# Mutating a nanobody against a Pontibacter GOLD domain-containing protein

The target was a GOLD domain-containing protein from Pontibacter.

Target sequence: MIRIFCLLALIALSTSSCSKEDSEPPAQERPAPTVRVEAPATAQLGETVSIEVYFQVNGGCGQFGSFDVSTTGKETTMRVVAKYKGTICTDDLPIRKATYTFRPTEAGTYTFRFRSTPQVGFIVTTIQVEAS

Starting nanobody, numbered sequentially along the chain: EVQLVESGGGLVKPGGSLRLSCAASGFTFSTYEMAWFRQAPGKEREFVSAIDSGGYTWYADSVKGRFTISRDNAKNSLYLQMNSLRAEDTAVYYCAARPPGGNGIDDWYWGQGTLVTVSS

Co-folded model of the target and the binder:
């Protein structure tokens, strides 16, 4: 609820806080399971590395939204968050693709864990980063 | 030690409803992924529904729209609301818990199960 702004000093109305001012509802967001990844087995230090992440959405209106990522050292855990827009959608289970990139600053083994279905848990891949 | 105790199973007619509960102890409940699995006689244990520590939910296709998973972190409890029950929902239902960072089917801790029978 955004409160009534009585003063122009609240022109920071860019940060809302008052009354009923609902605009168009945001797109629905849901986790989408990663079903496959494609990543290089090795990379060079300082190289931008691309990982292709294939994920399943529920119906034709599902599309890539974002990666929800947590990194500790050389271990990265993530999931795909899909966005759903539209009112008439196919009711199949399409596979979509999104690219995750990173640039390693240390040599060593990097581990990536991609959240899949609860039955699978995580799809795990490693990339060996070499110091030239 | 992880303990999971299911309750709420029973006999119900097709089209009916049941609410399963799972009381958890021995771990930090709010950080674990929680799930329901089921096993019908002569079949492998199959996934029913899950809810992660952030509250995101997952459902097997066979139960979508009929079953609702929820958790109450203050009560260390997991729930499954089962509506529009069918004969094929007859199974032993297991509460399952997986620690943060756990992976695959082998990292679940299991309860002893509660029997649900859907029969006229």
């Amino acid at each position: 609820m955004i409160r009534i702004f009585c003063l122009l000093a609240l022109i920071a109305l860019s940060t809302s806080s008052c009354s009923k001012e609902d605009s168009e509802p945001p797109a629905q967001e849901r986790p989408a399971p990663t079903v496959r990844v494609e990543a290089p087995a090795t990379a060079q230090l300082g190289e931008t590395v691309s990982i292709e992440v294939y994920f399943q959405v529920n119906g034709g209106c599902g599309q890539f939204g974002s990666f929800d990522v947590s990194t500790t050292g050389k271990e990265t855990t993530m999931r795909v968050v899909a966005k759903y827009k539209g009112t008439i959608c196919t009711d199949d289970l399409p596979i979509r693709k999104a690219t995750y990139t990173f640039r390693p600053t240390e040599a060593g083994t990097y581990t990536f864990r991609f959240r899949s279905t609860p039955q699978v848990g995580f799809i795990v891949t490693t990339i060996q980063v070499e110091a030239s | 030690e992880v303990q999971l105790v299911e309750s709420g199973g029973g006999l119900v007619k097709p089209g009916g409803s049941l609410r399963l509960s799972c009381a958890a102890s021995g771990f930090t409940f709010s950080t674990y992924e929680m799930a329901w699995f089921r096993q019908a006689p002569g079949k492998e244990r199959e996934f029913v529904s899950a809810i992660d520590s952030g509250g995101y939910t997952w459902y097997a296709d066979s139960v979508k729209g009929r079953f609702t998973i929820s958790r109450d972190n203050a009560k260390n409890s997991l729930y499954l609301q089962m509506n529009s029950l069918r004969a094929e929902d007859t199974a032993v239902y297991y509460c399952a818990a997986r620690p943060p960072g756990g992976n695959g089917i082998d990292d679940w801790y299991w309860g002893q199960g509660t029997l649900v029978t859907v029969s006229s």

All structures and binding outcomes here were predicted by computer, and none was measured.

## A50V+G104S

The first variant enlarged two small nanobody residues, A50 in CDR2 and G104 in CDR3. Their contacts were unknown, because the starting design, the initial template, could not be placed reliably on the target. The pair was predicted to be deleterious. The variant's placement was also uncertain, leaving no structural explanation.

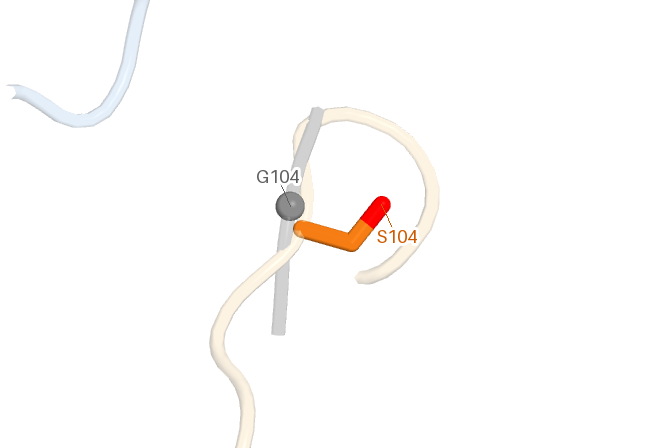
G104S, with the old binder laid onto the new pose, the old side chain gray and the new one orange; target residues, blue in close-ups, are too distant to be drawn. Dashes in these pictures mark polar contacts in a single prediction; the text goes by what most predictions agree on, which may be fewer bonds.

## W58L+W108S

Two tryptophans without assignable partners, W58 in CDR2 and W108 in CDR3, became leucine and serine. This variant was expected to be a weaker binder than the template. No dependable interface emerged, so the loss of aromatic surface was only a possible cause.

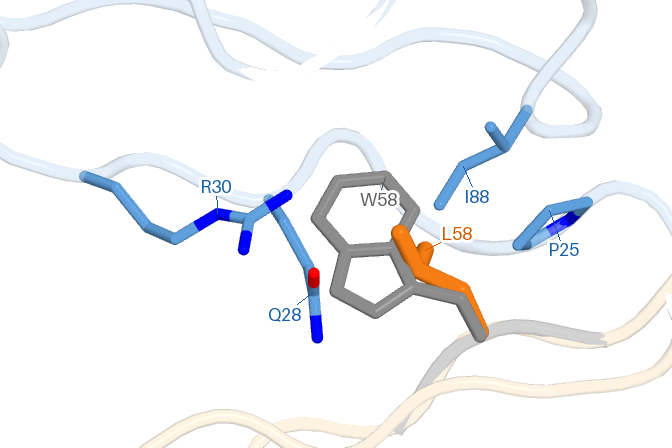
W58L near target P25, Q28, R30 and I88, with the old binder laid onto the new pose.

## W58N+N103I

Here W58 became a small polar residue and CDR3's N103 a hydrophobic one, again with no known contacts to start from. The variant was predicted to bind worse. Its binding mode stayed unresolved, and the two effects could not be separated.

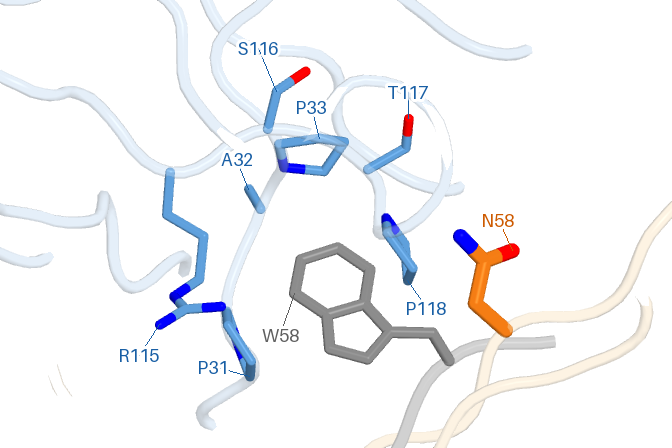
W58N among target P31 to P33 and R115 to P118.

## E33D+W108V

This pair shortened the acidic E33 in CDR1 and replaced W108 with valine. Neither original residue had an established partner. The prediction was for weaker binding, with no trustworthy complex to show why.

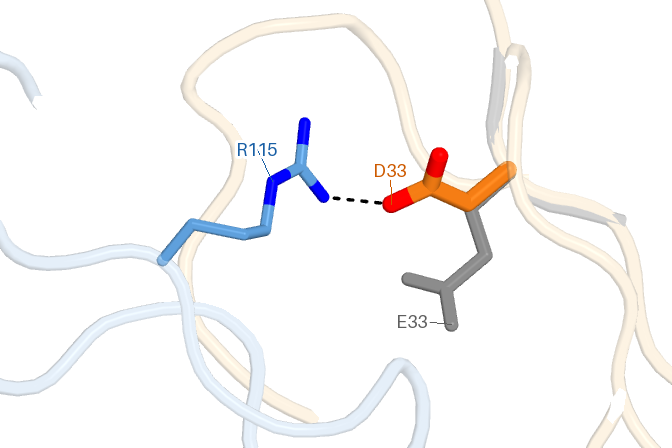
E33D beside target R115, with the old binder laid onto the new pose.

## W58I

W58, its contacts still undefined, was changed alone to isoleucine. The mutation was predicted to be deleterious. Although the geometry remained uncertain, this suggested that a branched hydrophobic side chain could not stand in for the broad indole ring.

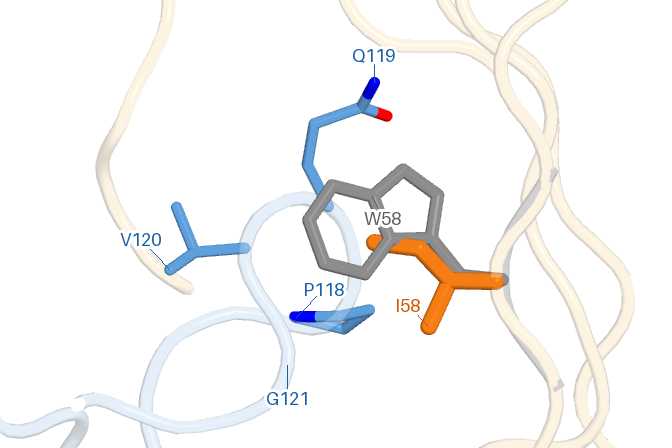
W58I near target P118 to G121, with the old binder laid onto the new pose.

## Y56K+N103R

Positive charges replaced Y56 in CDR2 and N103 in CDR3, neither of which had a known contact. The result was expected to be a weaker binder. Repulsion from target arginines was conceivable, but there was no reliable pose to support it.

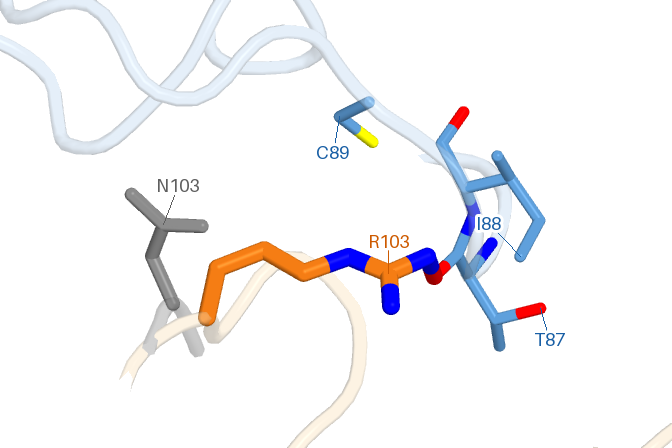
N103R near target T87, I88 and C89, with the old binder laid onto the new pose.

## E33Y

Tyrosine replaced E33, exchanging a carboxylate with no assigned partner for an aromatic ring. The variant was predicted to bind worse, so the starting design remained the template. No contacts could be trusted, though this and the E33D pair were consistent with a preference for glutamate's length and charge.

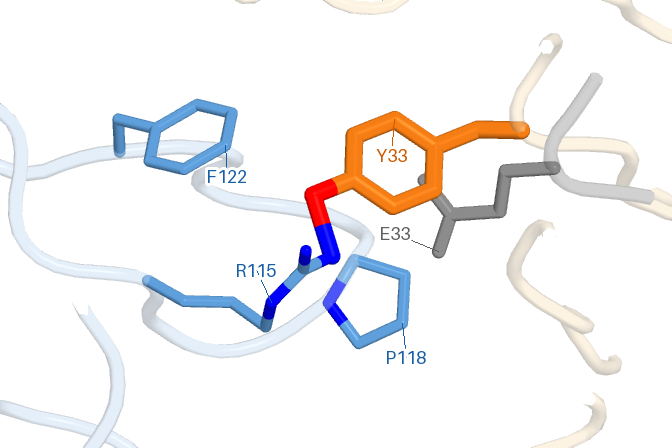
E33Y with target R115, P118 and F122.

## D52E

D52 in CDR2, also without defined contacts, was lengthened by one methylene group. This variant was expected to be a much stronger binder and became the template.

The complex was now well defined, with E52 forming salt bridges to target R79 and R115 and resting against R115. Since aspartate and glutamate carry the same charge, the likely difference was reach: the longer side chain could bring its carboxylate up to the arginines.

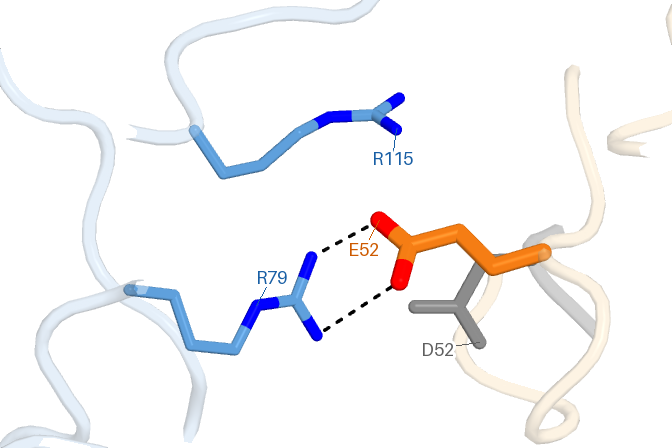
D52E with target R79 and R115.

## A50W+Y56F

On the new template, A50 became tryptophan and Y56 lost its hydroxyl. A50 had sat against target P118, and Y56 against target P31 and R79. Together the mutations were predicted to be strongly deleterious, and they were dropped.

The nanobody no longer had a reliable placement. An indole probably crowded the space beside P118, although a cost from Y56F could not be excluded.

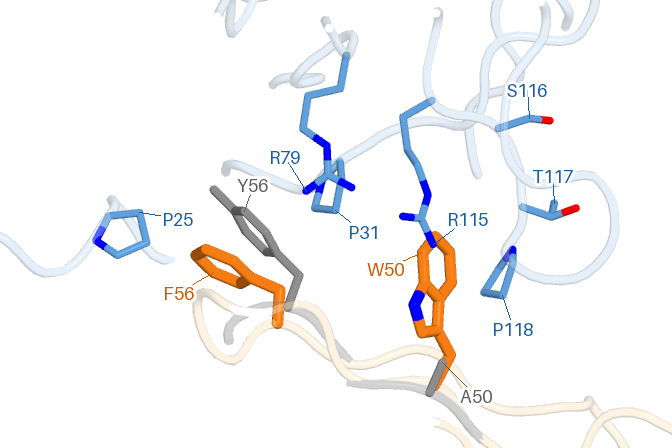
A50W+Y56F laid onto the template's pose, near target residues including P31, R79, R115 and P118.

## E52W+G104N

Tryptophan replaced E52, the partner of target R79 and R115, while asparagine replaced G104, which grazed target V120 and G121. The variant was predicted to bind far worse, leaving the template unchanged.

No credible pose remained. Tryptophan cannot form salt bridges, which offered a plausible explanation, but G104N may have contributed too.

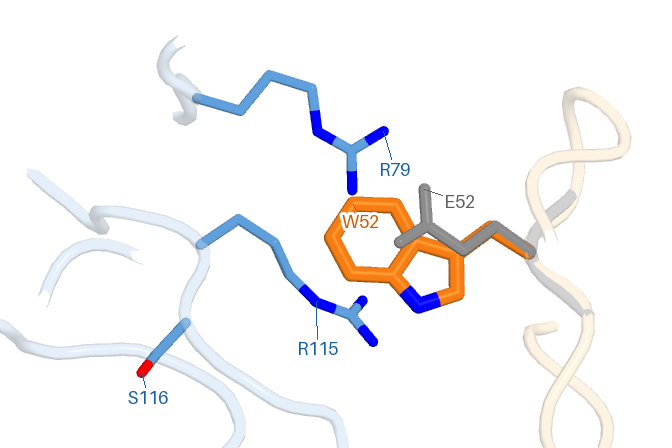
E52W laid onto the template's pose, with target R79, R115 and S116.

## R98F+G104S

In CDR3, R98 became phenylalanine and G104 became serine. R98 had held its positive charge close to target R115, while G104 had only brushed target V120 and G121. The pair was predicted to be beneficial and joined D52E in the template.

F98 lay against target F122, and S104 made marginal contact with target V120. Nanobody N103 gained a hydrogen bond to target R113 and a backbone-to-backbone hydrogen bond with F122. Meanwhile, E52 lost its salt bridge and packing with R115, keeping R79. Trading charge repulsion for aromatic packing seemed the likeliest benefit, though neither mutation was tested alone.

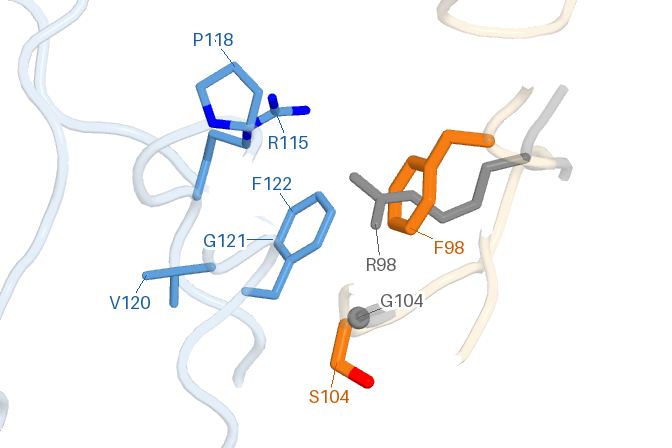
R98F+G104S with target R115, P118, V120, G121 and F122.

## A50V

A50, whose methyl group met target P118, was changed to valine with no accompanying mutation. A much weaker binder was expected, and alanine stayed.

Even this modest enlargement left the pose uncertain. All variants with a bigger residue at position 50 had fared worse, suggesting a close fit against the target loop with little spare room.

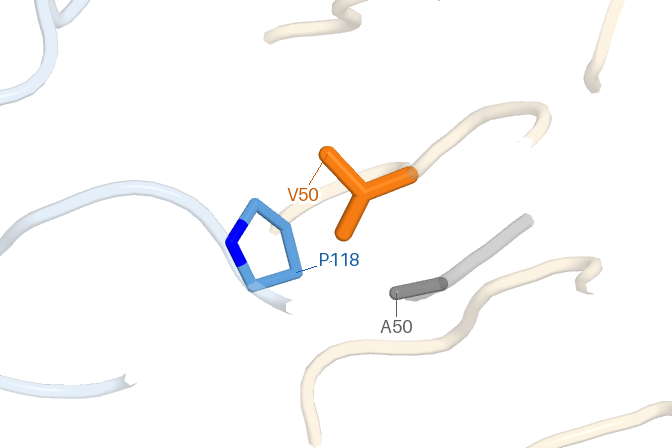
A50V beside target P118.

## S104G+I105P

This variant returned position 104 to glycine and put proline at 105. S104 had skimmed target V120, and I105 had lightly touched target Q119 and V120. It was predicted to bind better and became the template.

G104 and P105 kept the same faint contacts, which did not explain the gain, but nanobody W108 now packed against target P118. Proline restricts the backbone while glycine permits unusual turns, so together they may have shaped CDR3 more favorably.

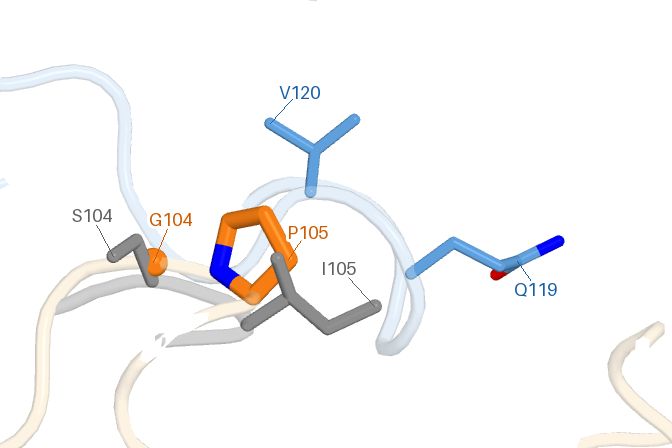
S104G+I105P with target Q119 and V120.

## N103F+P105T

Phenylalanine replaced N103, and threonine replaced P105. N103 had hydrogen-bonded to target R113 and the F122 backbone while leaning on V124; P105 had just reached target Q119 and V120. The combination was predicted to be highly deleterious and was not kept.

The interface could no longer be modelled with confidence. Phenylalanine lacks asparagine's hydrogen-bonding amide, and removing proline may have loosened the loop. Either could have been responsible.

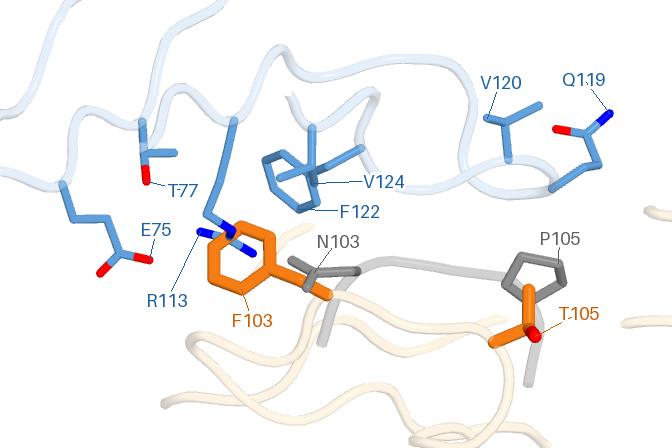
N103F+P105T laid onto the template's pose, with target residues including R113, Q119, V120, F122 and V124.

## E52D+W58Y

E52, salt-bridged to target R79, was shortened to aspartate. W58, which covered target P33, T117 and P118, became tyrosine. The variant was predicted to bind much worse, so the template stood.

Its contacts were too uncertain to interpret. The result fit the earlier inference that aspartate was too short at 52, though tyrosine's smaller ring may also have sacrificed packing.

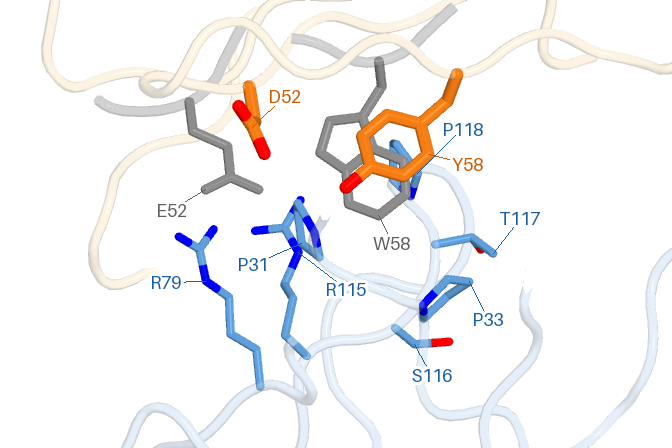
E52D+W58Y with target P31, P33, R79 and R115 to P118.

## The final design and what the target wants

The best design was D52E+R98F+I105P, with position 104 back at glycine. It had a confidently modelled interface and was predicted to bind far better than the start.

Final sequence: EVQLVESGGGLVKPGGSLRLSCAASGFTFSTYEMAWFRQAPGKEREFVSAIESGGYTWYADSVKGRFTISRDNAKNSLYLQMNSLRAEDTAVYYCAAFPPGGNGPDDWYWGQGTLVTVSS

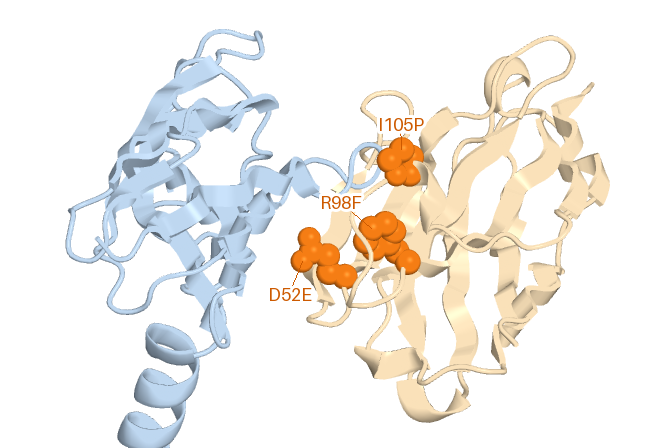
The final complex, with the target pale blue, the nanobody pale orange and the side chains from D52E+R98F+I105P as orange spheres.

The predictions favored long acidic side chains facing the target's strand arginines: nanobody E33 paired with target R115, and E52 with target R79. Position 52 gave the clearest evidence, since glutamate was compared directly with aspartate.

They also favored aromatic residues over the target's prolines and F122. Nanobody Y56 covered target P31, W58 spanned P33, T117 and P118, framework F47 met P118 and Q119, W108 met P118, and F98 met F122. F47 was never varied, so its role rested on the structure alone. In CDR3, the favored arrangement had the G102 backbone and a polar N103 hydrogen-bonding to target R113, N103 also pairing with the target backbone at F122, and glycine and proline following at 104 and 105.

Single mutations argued against valine at 50, aspartate at 52, isoleucine at 58 and tyrosine at 33. More tentatively, because the evidence came from pairs, the predictions favored avoiding a positive charge at 98, hydrophobic or basic replacements for N103, and smaller residues in place of W108.